User: What surface does this nanobody cover on its target, a bacterial phage tail assembly protein?
Target sequence: MKKNITLTINGDDIRFEVDNDDYNKFVNEMQPTSKVAPAQNFLMRTVVADDKDALKKLLELPGAGIDIVGNLVQEYTPALSITVGKSSVPPSE
Starting nanobody: QVQLQESGGGLVQAGGSLRLSCAVSGIAASLFVVYWYRQAPGKQRELVAIIYRKGAITYADSAKGRFTISRDNTKNTVYLQMDNLKPEDTAVYYCNAFRLTSDYWGQGTQVTVSS

The predicted pose of the binder on its target:
């Protein structure tokens, strides 16, 4: 299932659709000597079409790709902090 | 000068636990994306976990559910808590701090998990 995530980056709202296949491909492409390219590929693969050009401009900033991925991953994975009993249930099901 | 020093490795029985430490000196660890990698004999170095500058976390499939990466900014140290260890976790574990053109590595700490 895709999760819809919007990040506000330098005042621009950039929307992403992320699923486990996208996330796993990012993780599997990581190499000790290749960190930037997997991050940029992940972002370009998951950004919604209408926001793609805005993202491309942001990625021209040095170091932006990995920092944006960190924020995207934070929104994609924070639901893993589950307490027994009264946990929040993701609404998309 | 920026230095990374891993510690906490050793010999442990399968099912056991270890906590690795990556002590960062010379600069705040929170300025970097910090990775744990591991390398088993005869294999390529592979990703284990990432902690991003603002605290988000990524785990490789091999680590998910068993390992926990964390950062303590007051001790300037990144940790890897490894639970339910298996023989295939046997490797040298490296911490790596990366940002822009800065790419720092520790010398590694050996983890050996006996069956």

Advisor: It covers helical segments and adjoining loops, a mix of nonpolar and charged side chains. Every structure and outcome here is computed, not measured. Numbering runs sequentially along each chain, without an antibody scheme. Mutations are always the binder's, and each round is compared with the reference, the best design so far.

User: What does K54->N do in CDR2?

Advisor: It is expected to hurt. K54 has no steady target contact to lose, yet the variant has no reliable pose, so the contacts leave this unexplained.

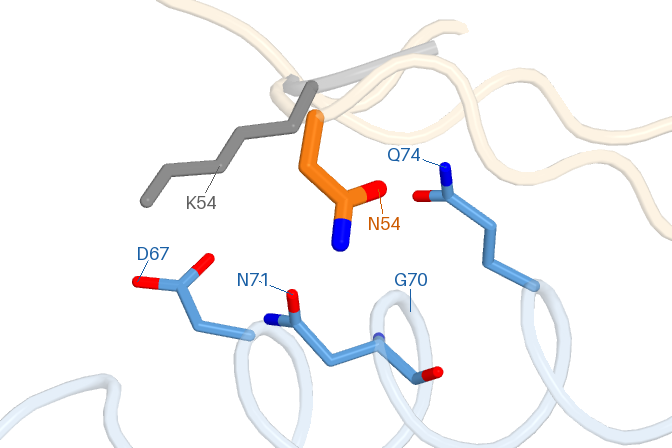
K54->N overlaid on the earlier pose near target D67, G70, N71 and Q74, with the old side chain gray, the new orange and target residues blue. In every panel, a dashed line is a polar contact in that particular model; the description keeps to bonds found in a majority of the models.

User: And Y52->F/T58->H/R99->G?

Advisor: This set is also expected to hurt. Y52 rests on target I66, V69 and G70, while T58 grazes target Y23, V27 and V73, and R99 grazes target D67. The variant cannot be placed confidently, and no single mutation can be blamed.

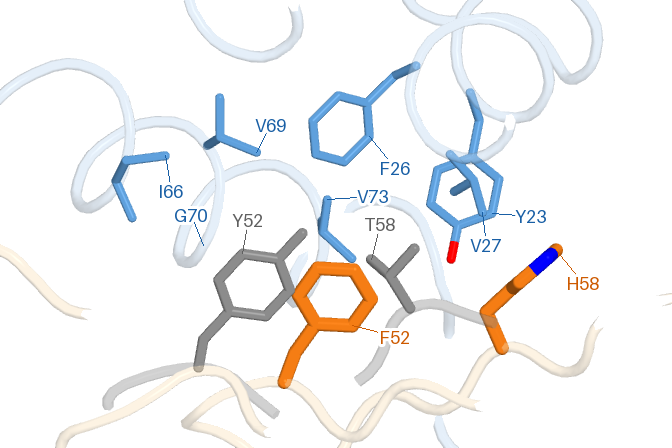
Y52->F and T58->H with target Y23, V27, I66, V69 and V73.

User: How about Y35->G/R53->N/K54->L?

Advisor: Expect it to hurt. No dependable pose emerges. Glycine removes the ring lying against target M30 and K35, and asparagine lacks the charge for R53's salt bridge to target D67. Either loss could matter.

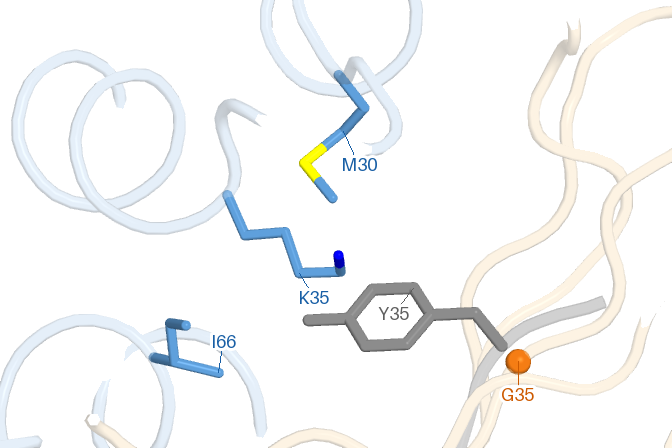
Y35->G overlaid on the earlier pose, with target M30, K35 and I66.

User: What about F32->Y/K54->N/T58->V?

Advisor: These are expected to help, and they become the reference. N54 now hydrogen-bonds to target N71, Q74 and the G70 backbone. Valine, replacing threonine's hydroxyl with a methyl, settles against target Y23, V27 and V73. Position 32 makes no steady contact either way. Since K54->N alone fares worse, its value apparently depends on its companions.

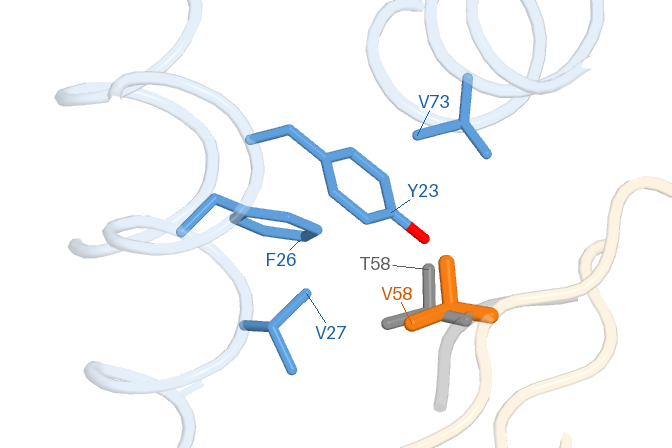
T58->V beside target Y23, F26, V27 and V73.

User: Y52->F/N54->T/D103->N?

Advisor: That is expected to hurt badly, and the pose becomes uncertain. Threonine may not reproduce N54's hydrogen bonds, and neutralizing D103 forfeits its salt bridge to target K35 in the reference. The ring change cannot be judged separately here.

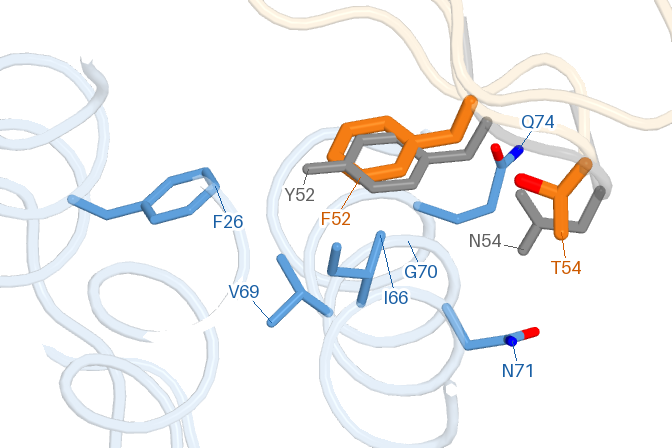
Y52->F and N54->T with target F26, I66, V69, G70, N71 and Q74.

User: And Y52->F alone?

Advisor: By itself it is expected to help, so it joins the reference. F52 keeps target I66, V69 and G70 and adds F26, although binder V58 loses target V27. This nonpolar patch probably prefers a ring without a hydroxyl. The earlier setbacks involving F52 may reflect the accompanying mutations.

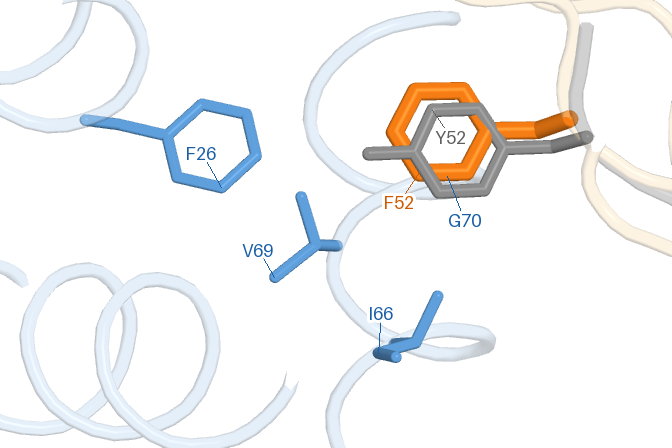
Y52->F among target F26, I66, V69 and G70.

User: What happens with F52->S/R53->K/V58->H?

Advisor: It is expected to hurt severely, with no trustworthy pose. Serine gives up the ring's packing, lysine changes the reach toward target D67, and histidine puts polar atoms where valine meets target Y23 and V73. Their shares are unknown.

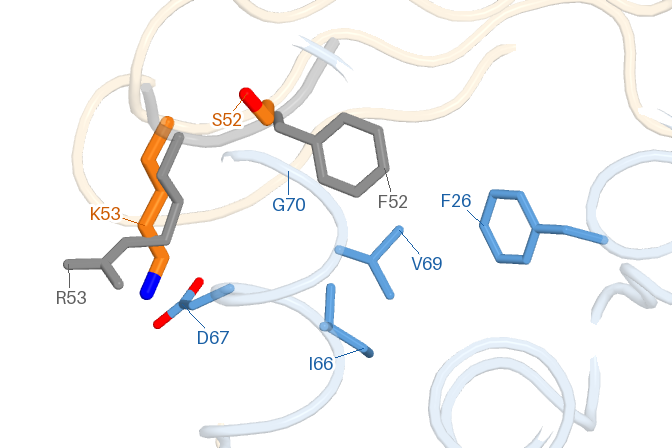
F52->S and R53->K overlaid on the earlier pose, with target F26, I66, D67 and V69.

User: And F52->I/I57->L/N96->L?

Advisor: This too is expected to hurt greatly, leaving the placement unresolved. Isoleucine is nonpolar but lacks F52's flat face, and leucine cannot make N96's hydrogen bond to target K35. I57 only brushes the target, making it a less obvious cause.

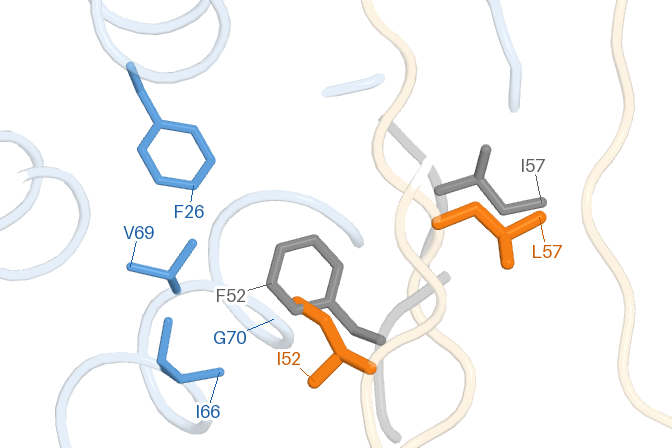
F52->I and I57->L with target F26, I66, V69 and G70.

User: What does V58->I do?

Advisor: The extra carbon is expected to hurt. I58 keeps target Y23 and V73 and reaches F26, but binder F52 loses F26. The two binder side chains seem to compete for that ring.

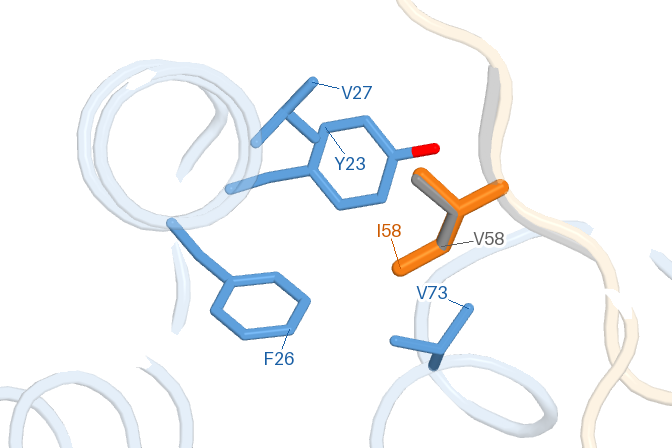
V58->I beside target Y23, F26, V27 and V73.

User: And Y59->F?

Advisor: Dropping this hydroxyl is expected to hurt. Both rings only skim target Y23 and V27, so the contacts do not show why.

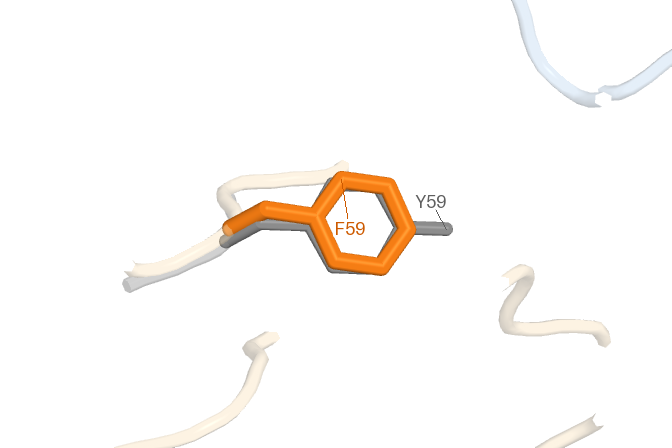
Y59->F, with no target residue close enough to draw.

User: How does N54->H/A56->H/R99->W fare?

Advisor: It is expected to hurt substantially, and no credible pose remains. N54's hydrogen bonds are at stake, and A56 sits against target G70 and Q74, where a ring may not fit. Tryptophan also removes a positive charge near target D67.

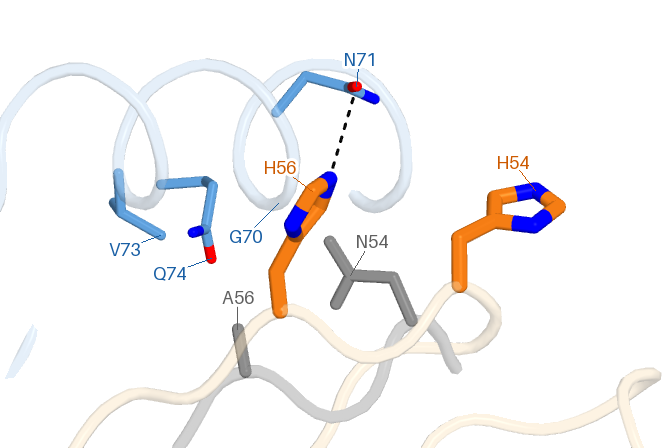
A56->H and N54->H with target G70, N71, V73 and Q74.

User: F52->N/Y59->M/F98->D?

Advisor: Expect this to hurt heavily. The model finds no firm placement. Besides changing the peripheral Y59, it swaps two packing rings for polar groups: F52, and F98, which lies on target K35, V36 and I66. Lost nonpolar burial is a plausible cause.

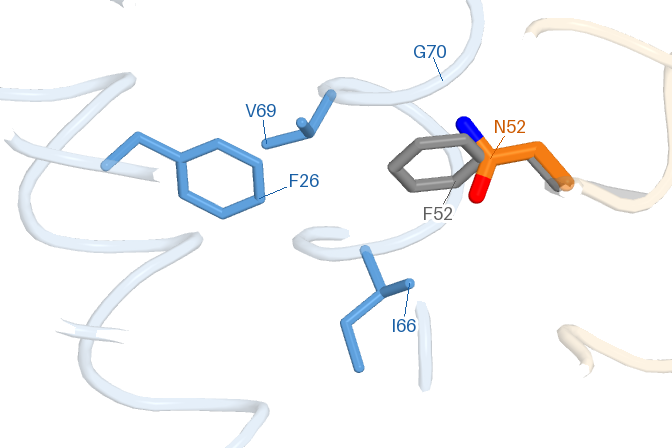
F52->N overlaid on the earlier pose, with target F26, I66, V69 and G70.

User: What about R53->I/I57->P/V58->F?

Advisor: The trio is expected to hurt considerably. I53 loses the salt bridge to target D67, and P57 only grazes target V73 and may constrain the backbone. F58 adds target F26 and V27, and binder V33 gains packing on target I66, but F52 again loses target F26. The added packing apparently does not cover the losses.

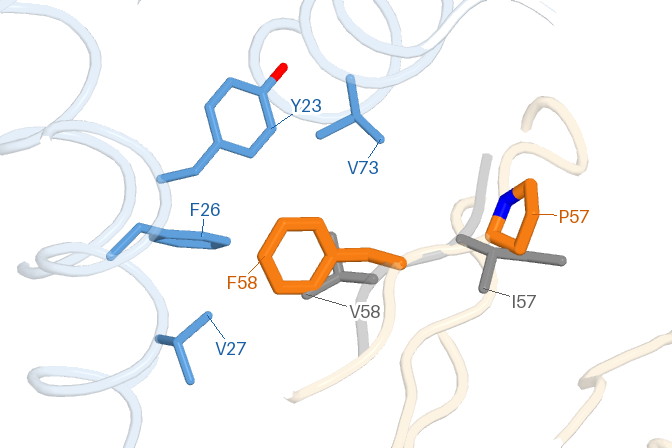
V58->F and I57->P with target Y23, F26, V27 and V73.

User: And A28->I/V33->T/T101->D?

Advisor: Together they are expected to help, and all enter the reference. T33 sits against target I66, which V33 only brushes in the preceding reference. Positions 28 and 101 have no steady contact before or after, so indirect effects are possible and the credit cannot be divided.

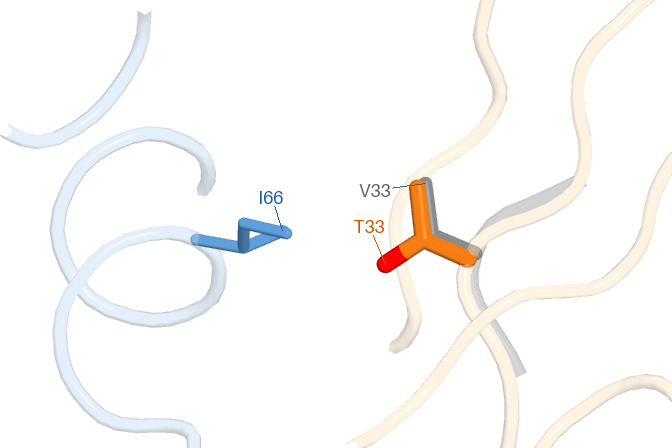
V33->T beside target I66.

User: What does V34->M do?

Advisor: It is expected to make little difference, and the reference keeps valine. Neither side chain steadily touches the target.

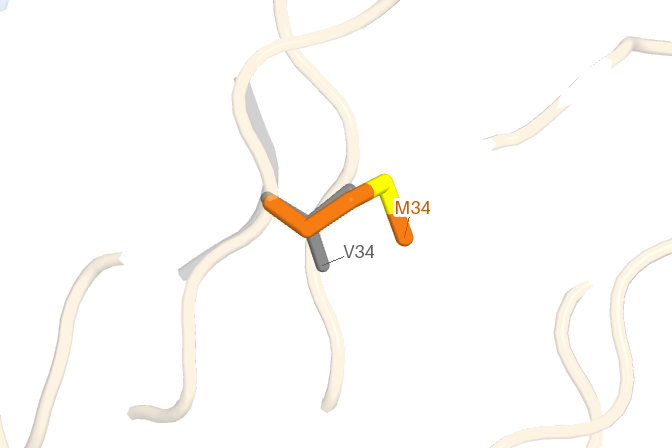
V34->M, with no target residue near enough to draw.

User: And Y59->F/R99->K/D103->S?

Advisor: They are expected to hurt sharply. In the current reference, R99 forms a salt bridge with target D67 and D103 with target K35. Both vanish, even though lysine keeps the positive charge. F59 still skims target Y23 and V27 and is unfavorable alone, so the bridges may be only part of the cause.

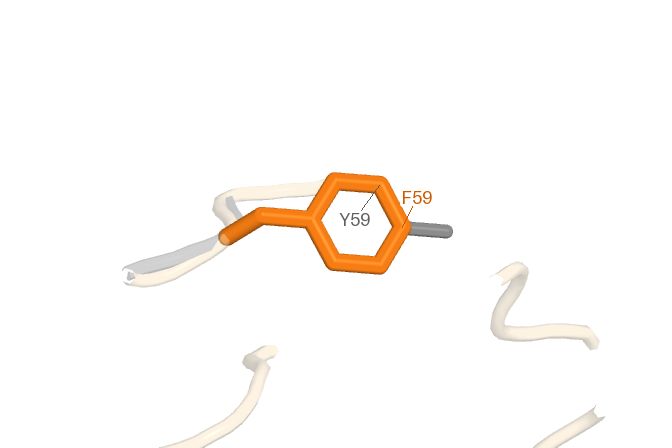
Y59->F, with no target residue within drawing range.

User: How about N54->D/A56->S/D103->M?

Advisor: This is expected to hurt a great deal, with no convincing pose. Aspartate cannot donate N54's hydrogen bond to the target G70 backbone, serine adds polarity at a close contact, and methionine cannot pair with target K35's charge. Any of these may contribute.

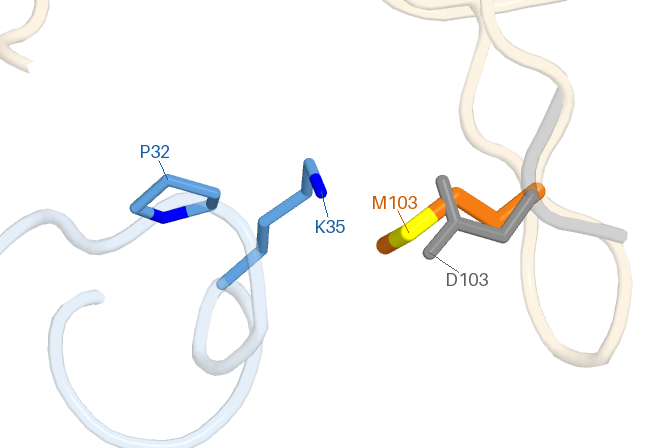
D103->M overlaid on the earlier pose, with target P32 and K35.

User: Which design comes out best?

Advisor: The one carrying A28->I/F32->Y/V33->T/Y52->F/K54->N/T58->V/T101->D. Its predicted binding is far better than the start's, with moderate confidence in the interface.
Final sequence: QVQLQESGGGLVQAGGSLRLSCAVSGIIASLYTVYWYRQAPGKQRELVAIIFRNGAIVYADSAKGRFTISRDNTKNTVYLQMDNLKPEDTAVYYCNAFRLDSDYWGQGTQVTVSS

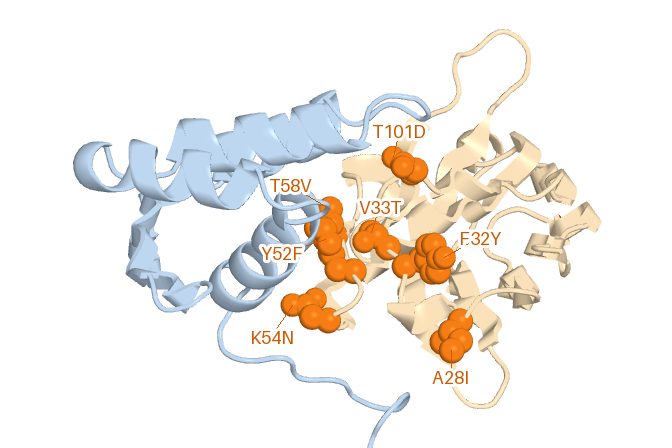
The whole final complex, target pale blue and binder pale orange, with side chains that differ from the start as orange spheres.

User: So what does this target want from a binder?

Advisor: The predictions favor nonpolar packing flanked by specific polar partners. The best isolated evidence supports binder F52 on target F26, I66, V69 and G70, and V58 rather than isoleucine against target Y23 and V73. Tyrosine is preferred to phenylalanine at binder position 59, for unclear reasons.

Combined mutations suggest keeping binder Y35 on target M30 and K35, F98 on target K35, V36 and I66, and a small A56 against target G70. They also favor binder R53 and R99 facing target D67, and D103 and N96 facing target K35. Binder N54 bonds to target G70 and N71, but appears useful only in context. Binder Y37, R45, L47 and W105 cover the target's M30 to P32 loop, though none is varied.

The predictions argue against crowding position 58, removing the packing rings and breaking the salt bridges.